Designing a minibinder against DEKNAAC103706

The target is DEKNAAC103706, a protein from the Saccharomycetales yeasts, and the sequence used here may be just one domain of it.

Target sequence: MSRWYAKTNNPDYKIFLTTEKLKGEEMIEFAKSPEAGDVVYFGGTTRNSFRDKEVVSLSYEAHKGMALKTLVSLADQCMAKFNTATDRKIHKIAIAHRLGRVPTMEESVIIAISTSHREEGWQSSSWLLDRIKERAEIWKQEEYSDGSESWKENEGSNVPK

The starting design is a minibinder of 88 residues: MKIEELIKIILEVMGEIELTEEERKRFILKLKRVSDDMIRLKVKDENGELLNKEPFLLDKKRLIKAYTEEELREKIREAIEFILDELR

Structure prediction before any mutation:
Amino acid sequence: MSRWYAKTNNPDYKIFLTTEKLKGEEMIEFAKSPEAGDVVYFGGTTRNSFRDKEVVSLSYEAHKGMALKTLVSLADQCMAKFNTATDRKIHKIAIAHRLGRVPTMEESVIIAISTSHREEGWQSSSWLLDRIKERAEIWKQEEYSDGSESWKENEGSNVPK
Amino acid sequence: MKIEELIKIILEVMGEIELTEEERKRFILKLKRVSDDMIRLKVKDENGELLNKEPFLLDKKRLIKAYTEEELREKIREAIEFILDELR
């Protein structure tokens, strides 16, 4: 299995993790809604530099069940923040995060949000991305061109009981 | 907050987790410091085999930015219970 969907009954969400290359068109097309005037897209891509080293790739690991639950919770919070009972500004939310190795220029995360007008699209997308980076149970490791890696079990001291 | 303070909080929360007598024998909770800012939570069986093969990391810098101490304790409890529920 190479794609893990969030468990949700909300037809306005498309939320998944995958080991495969992310496809922006899939996410944008899902987000389109007859009541929306825009789709705001963010694609987080691997840059070729970090801390004065050339980055070759990022590698992502996750606790999949927990991460998917967190992503649904953040989408719910995003909806609650911007929507009211009489004024629906956000219509659909799509979130995909890639696991495993993500080469330079390829996407590790895609968000697509449809909104009535562009102002709430910019605001909600920025808010959601920031919360995902802070709270999702997805962790990254940089691989540099000199063969070094920045973290993950590189210091193996045990914590006392 | 120093990493030692985070470790103390995690250990306190681990001590509050309710386990049956059988579960205490079967689920051995361990912490491994993997960097200056990062701790991995492990669950092992009585033979020392790792049960939660997917990583769960506690990243001090992210957690301090995201949560108050009270919220952090709740988050850690929820994560441990989530992991244990998957293993039960």

The site brings together several stretches of the target. One runs from a strand at Glu61 through His63 into a helix carrying Lys64 and Met66. Another leads from a helix at Lys133 through a short loop into a strand at Trp139. A third, near the end of the chain, extends from Trp151 to Val159.

All structures and binding effects described here are computed, and none has been measured. Each design is made from the current lead and compared with it, beginning with the starting design. Changes always refer to binder residues.

1. What's the verdict on Lys30Trp + Leu57Ser + Arg62Tyr? Strongly unfavourable, with much weaker predicted binding. The variant cannot be placed reliably on the target, so its contacts are unknown. In the lead, Lys30 makes no lasting contact, strand residue Leu57 rests on target Trp139, and helix residue Arg62 hydrogen-bonds to the target backbone at Lys133, Glu134, Ala136 and Ile138. Serine offers little nonpolar surface and tyrosine cannot copy arginine's spread of donors, but no single change can be blamed.

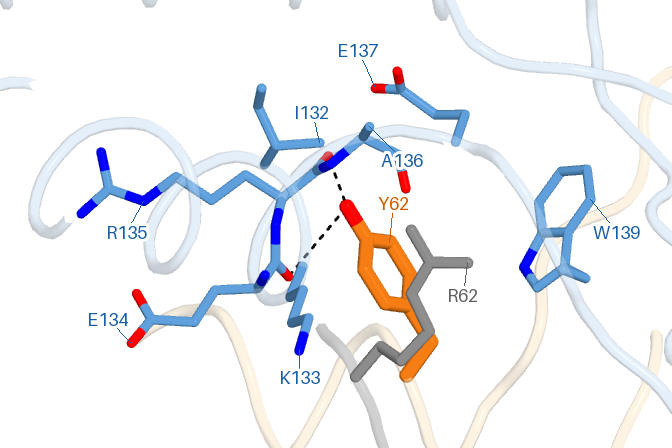
Arg62Tyr beside target residues Ile132 to Glu137 and Trp139, with the old side chain gray, the new one orange and the target blue. Here and below, any dashes link polar atoms that lie close in one sampled model; the description keeps to bonds found in a majority of the models.

2. Does the Asp36Asn variant lose affinity for the target? No, it is predicted to gain affinity, and it becomes the current lead. This loop position has no lasting target contact as either residue, so the contacts do not explain the gain. Removing a negative charge may help near an acidic part of the target.

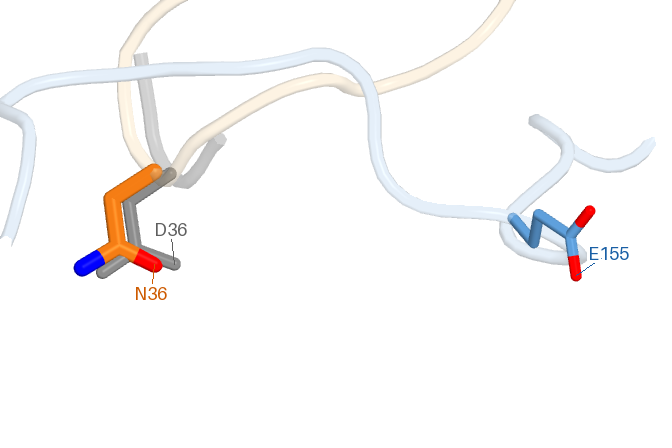
Asp36Asn with target Glu155.

3. Is the effect of Lys42Asn on affinity enhancing, neutral or detrimental? Neutral in the prediction, so the lead stays. Lys42, on the binder's second strand, forms a salt bridge with target Glu153, which the shorter, uncharged asparagine gives up. Binder Pro55 gains a contact with target Ala62. The bridge appears dispensable, perhaps because water competes well for such charges.

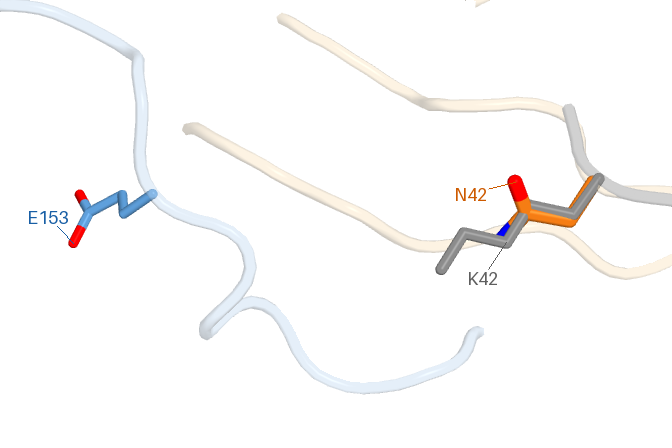
Lys42Asn with target Glu153.

4. Which way does Lys8Glu + Lys61Glu + Arg62Lys shift affinity? Downward; predicted affinity drops sharply. Binder position 8 is out of contact before and after. Replacing binder Lys61 removes a positive charge near target Arg51, but the glutamate forms no lasting bridge. Lysine at 62 keeps the hydrogen bonds to the backbone of target Ala136 and Ile138 while losing those to Lys133 and Glu134. That loss is a plausible cause, though the charge reversals may contribute.

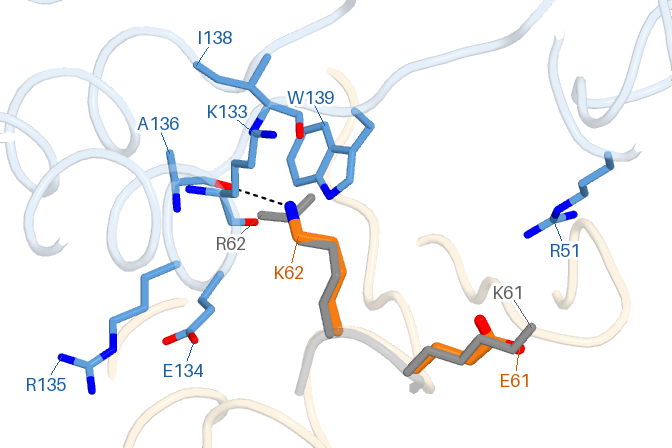
Arg62Lys and Lys61Glu with target Arg51, Lys133 to Ala136, Ile138 and Trp139.

5. What's the verdict on Lys65Arg? Neutral, with modelled binding essentially unchanged, and the change is not kept. Lys65, on the binder's third helix, lies against target Glu134, whereas arginine only grazes it. Binder Lys32 picks up a contact with target Glu155. Either long, positive side chain seems acceptable beside this glutamate.

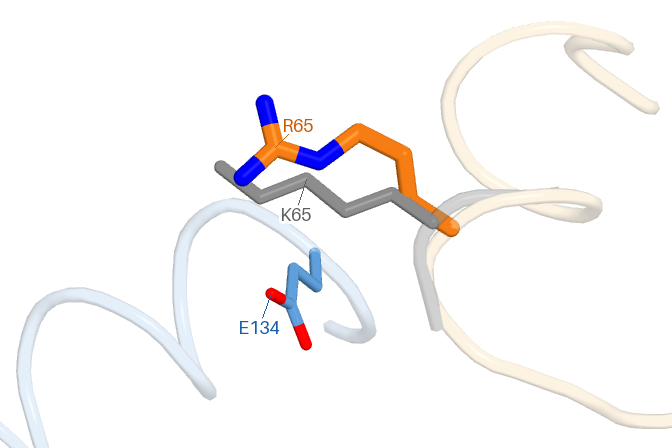
Lys65Arg with target Glu134.

6. Does the Pro55Ala variant lose affinity? Yes, the predicted loss is large. Pro55 sits in the loop before the binder's third strand and presses against target Glu61. Alanine merely brushes target Glu61, Ala62, His63 and Trp139. Binder Lys42 also loses its bridge to target Glu153, and binder Phe82 its contact with target Lys69. Proline's ring probably both fills this spot and holds the loop in shape.

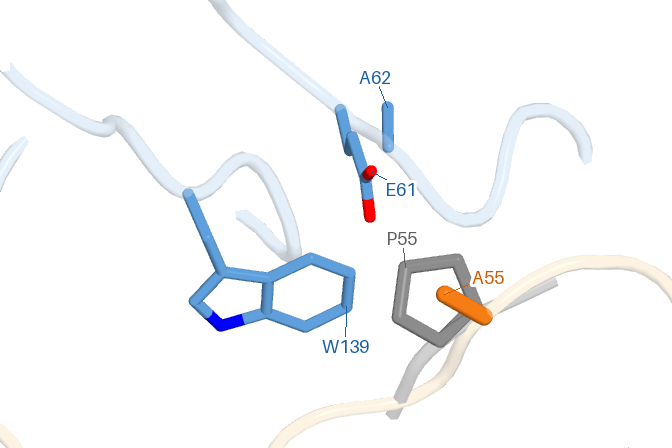
Pro55Ala with target Glu61, Ala62 and Trp139.

7. Is Leu31Met enhancing, neutral or detrimental? Detrimental, according to the prediction. Leu31, on the binder's first strand, lies against target Val159 and shares a backbone hydrogen bond with it. Methionine keeps the side-chain contact but loses the bond. Farther away, binder Glu54 and Phe56 gain contacts with target Ala62 and His63 respectively, while binder Ile83 leaves target Met66. Branched leucine may seat the strand better than flexible methionine does.

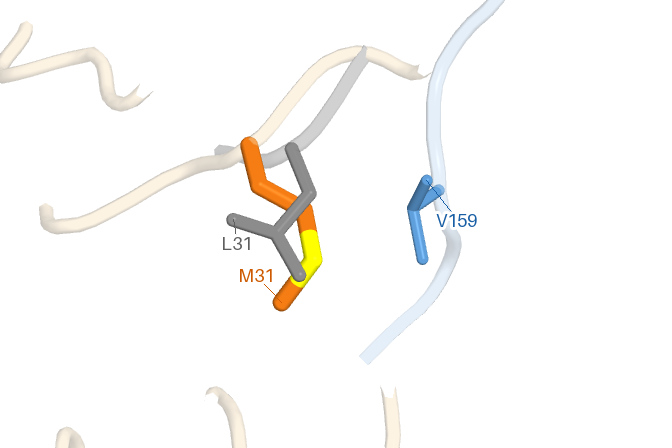
Leu31Met with target Val159.

8. In which direction does Lys42His + Glu54Leu + Tyr67Gln move affinity? Downward, and far downward in the prediction. No trustworthy binding arrangement emerges. In the lead, loop residue Glu54 touches target His63 and holds target Lys64 through both a salt bridge and a hydrogen bond to its backbone; leucine's side chain can make neither bond. Binder Tyr67 rests on target Arg135. Since design 3 tolerates losing the Lys42 bridge, positions 54 and 67 are likelier causes, though histidine at 42 is not tested alone.

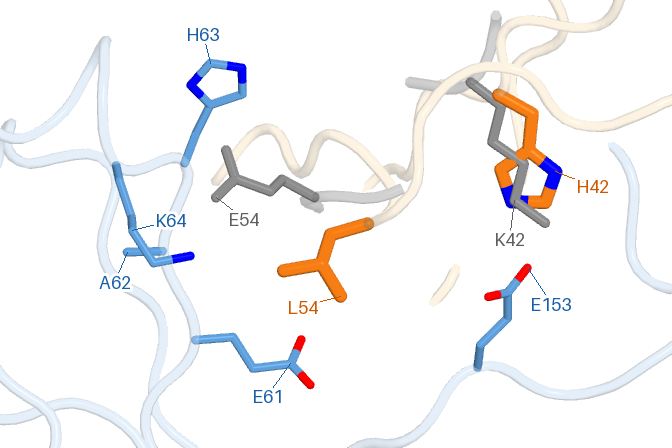
Glu54Leu and Lys42His, with the variant laid onto the earlier design's pose, beside target Glu61 to Lys64 and Glu153.

9. What's the verdict on Pro55His? Very unfavourable: computed binding is much weaker. Histidine keeps the contact with target Glu61 and even adds a hydrogen bond to it, and binder Phe56 reaches target His63. However, binder Lys32 and Lys42 both lose hold of target Glu153. With a smaller and a larger replacement both faring badly, the loop probably depends on proline's particular shape and rigidity.

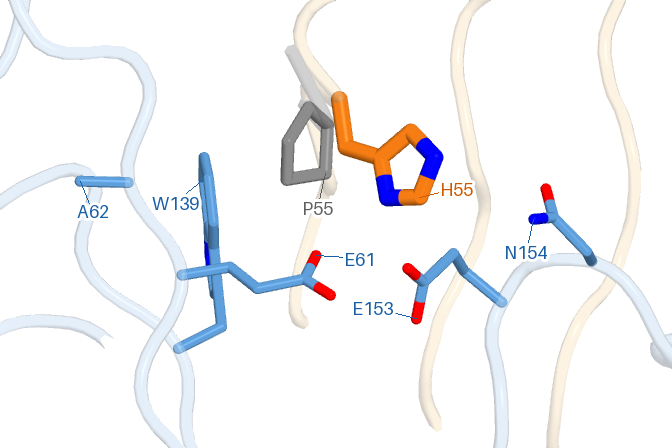
Pro55His with target Glu61, Ala62, Trp139, Glu153 and Asn154.

10. Does the Lys75Arg variant lose affinity? No, predicted affinity is preserved, and the lead stays as it is. On the binder's fourth helix, lysine and arginine each form a salt bridge with target Glu137. The same interaction is made either way, which fits the similar result.

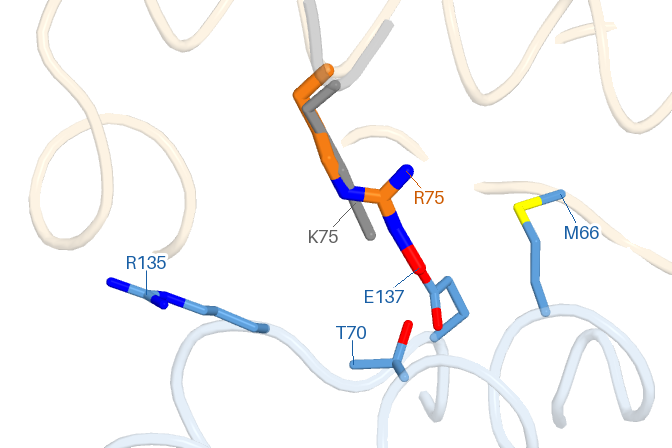
Lys75Arg with target Met66, Thr70, Arg135 and Glu137.

11. Is Leu57Tyr enhancing, neutral or detrimental? Enhancing in the model, and this design becomes the current lead. Leu57 lies against target Trp139 and Trp151. Tyrosine keeps both contacts and adds a hydrogen bond to target Glu61, although binder Phe82 slips off target Lys69. An aromatic ring with a polar tip seems well matched to tryptophans bordered by a carboxylate.

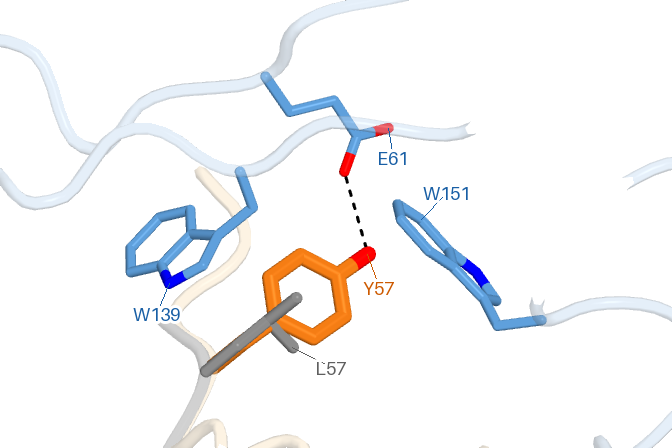
Leu57Tyr with target Glu61, Trp139 and Trp151.

12. Which way does Arg62Lys alone shift affinity? Downward; affinity likely drops. In this lead, Arg62 hydrogen-bonds to the backbone of target Lys133, Ala136 and Ile138. Lysine loses the Lys133 bond, and new contacts from it and binder Ala66 to target Glu134 do not appear to compensate. The charge is the same, so arginine's broad guanidinium group probably matters for spanning the backbone carbonyls. This may explain part of the loss in design 4.

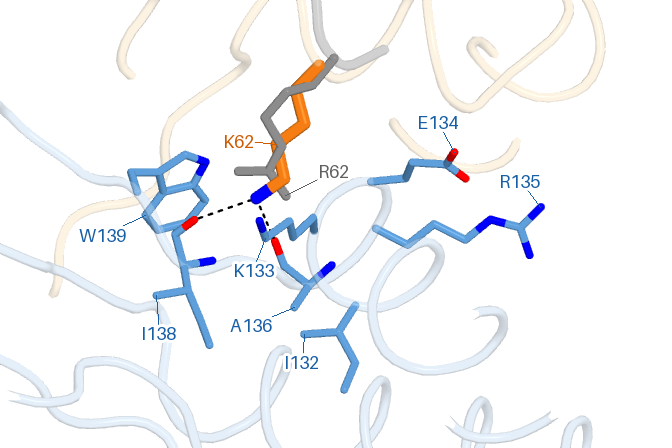
Arg62Lys with target Ile132 to Ala136, Ile138 and Trp139.

13. What's the verdict on Arg62Glu? Highly unfavourable, with a large fall in predicted binding. Glutamate makes none of arginine's backbone hydrogen bonds and only skims target Lys133 and Glu134, while binder Ala66 again meets target Glu134. A carboxylate cannot donate to carbonyl oxygens and is likely repelled by them. The order of arginine, then lysine, then glutamate follows their ability to donate hydrogen bonds.

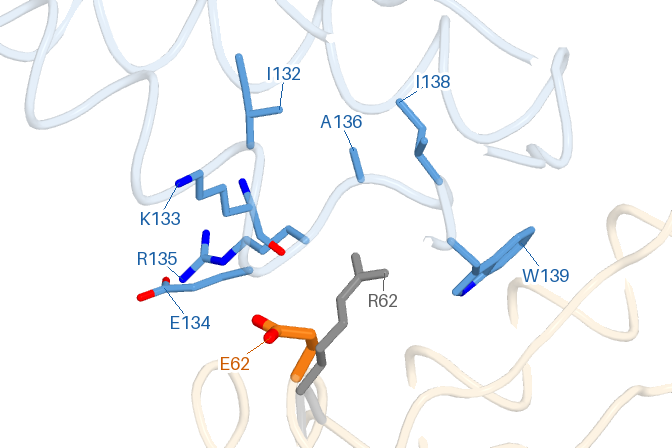
Arg62Glu with target Ile132 to Ala136, Ile138 and Trp139.

14. Does the Val34Ile variant lose affinity? No, computed affinity holds about level, and the change is not carried forward. Val34, on the binder's first strand, makes only glancing contact with target Trp151 and Asn154. The larger isoleucine settles against target Trp151 and Glu153. There is evidently room for it, but the added contact brings no clear benefit.

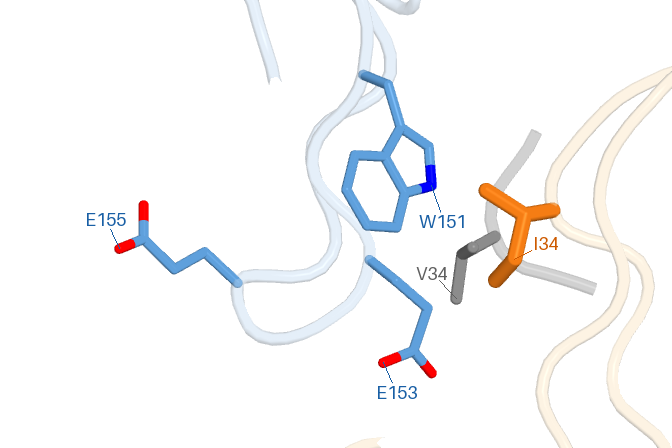
Val34Ile with target Trp151, Glu153 and Glu155.

15. Is Arg33Lys + Ser35Asn + Lys75Tyr enhancing, neutral or detrimental? Enhancing, by prediction, and all three changes enter the current lead. On the binder's first strand, position 33 keeps its backbone hydrogen bond with target Ser157, and position 35 still just brushes target Trp151. Tyr75 trades the salt bridge with target Glu137 for a hydrogen bond and close packing against that residue. This is the most visible difference, but the gain cannot be assigned to it alone.

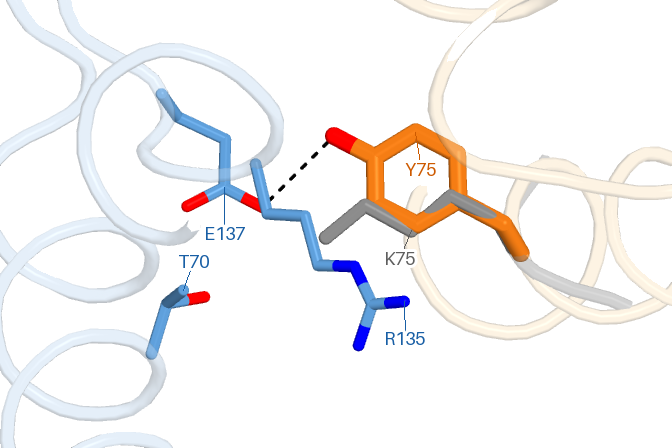
Lys75Tyr with target Thr70, Arg135 and Glu137.

16. In which direction does Ile83Gly move affinity? Downward; predicted binding weakens. Ile83, on the binder's fourth helix, covers part of target Met66, and glycine has no side chain to do so. Binder Phe56 gains contacts with target His63 and Glu137, apparently without making up the difference. Lost hydrophobic packing is a likely reason, and glycine may also loosen the helix.

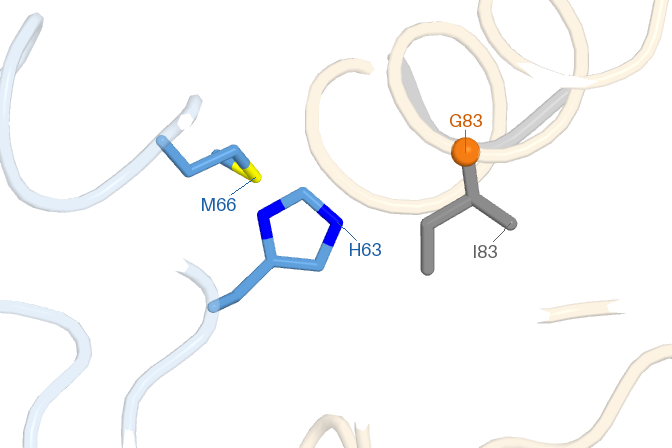
Ile83Gly with target His63 and Met66.

17. What's the verdict on Ala79Leu? Decidedly unfavourable: modelled binding is far weaker. Ala79, a helical turn before binder Ile83, also fits against target Met66. Leucine, despite its size, makes no lasting target contact. Binder Ile83 loses target Met66 and binder Tyr75 no longer lies against target Glu137, while binder Phe56 gains the same contacts as in design 16. The larger side chain probably does not fit and displaces the helix.

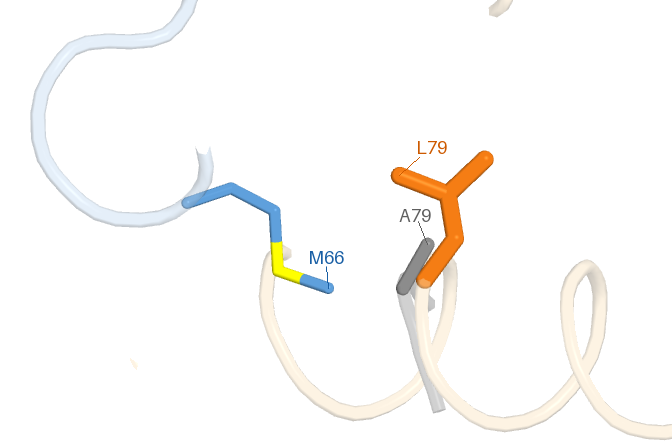
Ala79Leu with target Met66.

18. Does the Lys33Arg variant lose affinity? No, affinity is expected to stay about the same, and the lead keeps its lysine. Restoring arginine loses the backbone hydrogen bond with target Ser157, leaving only faint contact with target Ser157 and Val159. That this matters so little suggests the gain in design 15 comes from Ser35Asn, Lys75Tyr or both.

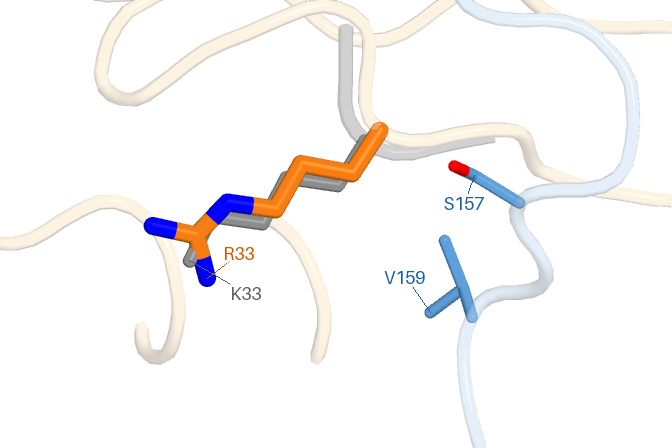
Lys33Arg with target Ser157 and Val159.

The best design overall is design 15, which carries Arg33Lys + Ser35Asn + Asp36Asn + Leu57Tyr + Lys75Tyr relative to the start. It is predicted to bind far better than the starting design, and its interface is modelled with confidence.

Final sequence: MKIEELIKIILEVMGEIELTEEERKRFILKLKKVNNDMIRLKVKDENGELLNKEPFYLDKKRLIKAYTEEELREYIREAIEFILDELR

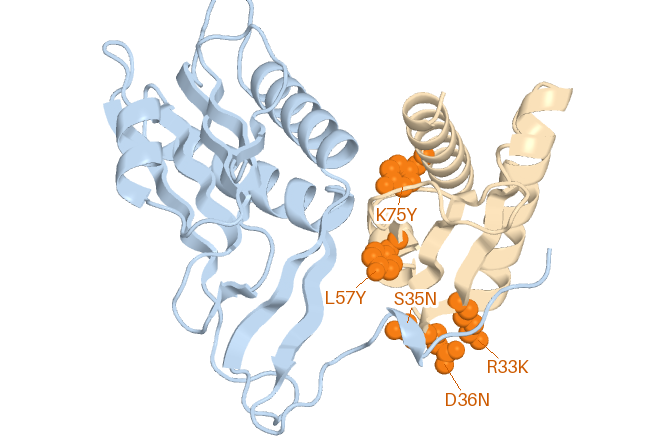
The whole final complex, with the target pale blue, the binder pale orange and the side chains that differ from the start as orange spheres.

What does this target want from a binder? The predictions favour arginine at binder position 62, donating hydrogen bonds to the target backbone between Lys133 and Ile138. They favour proline at 55 against target Glu61, and tyrosine at 57 to lie on target Trp139 and Trp151 while bonding to Glu61. Target Met66 is best served by a close-fitting hydrophobic surface, with small Ala79 and larger Ile83 on the binder, alongside its Phe56 and Phe82, which are never varied. Leucine is preferred to methionine at binder position 31, beside target Val159.

The predictions also favour asparagine over aspartate at binder position 36. Binder Glu54 at target Lys64 and binder Tyr75 at target Glu137 are worth keeping, though the evidence for each comes from combined changes. Binder positions 33, 34, 42 and 65 tolerate the single changes tried. The changes to avoid, on these predictions, are replacing Pro55, weakening or reversing the donor chemistry at 62, adding bulk at 79 and removing the side chain at 83.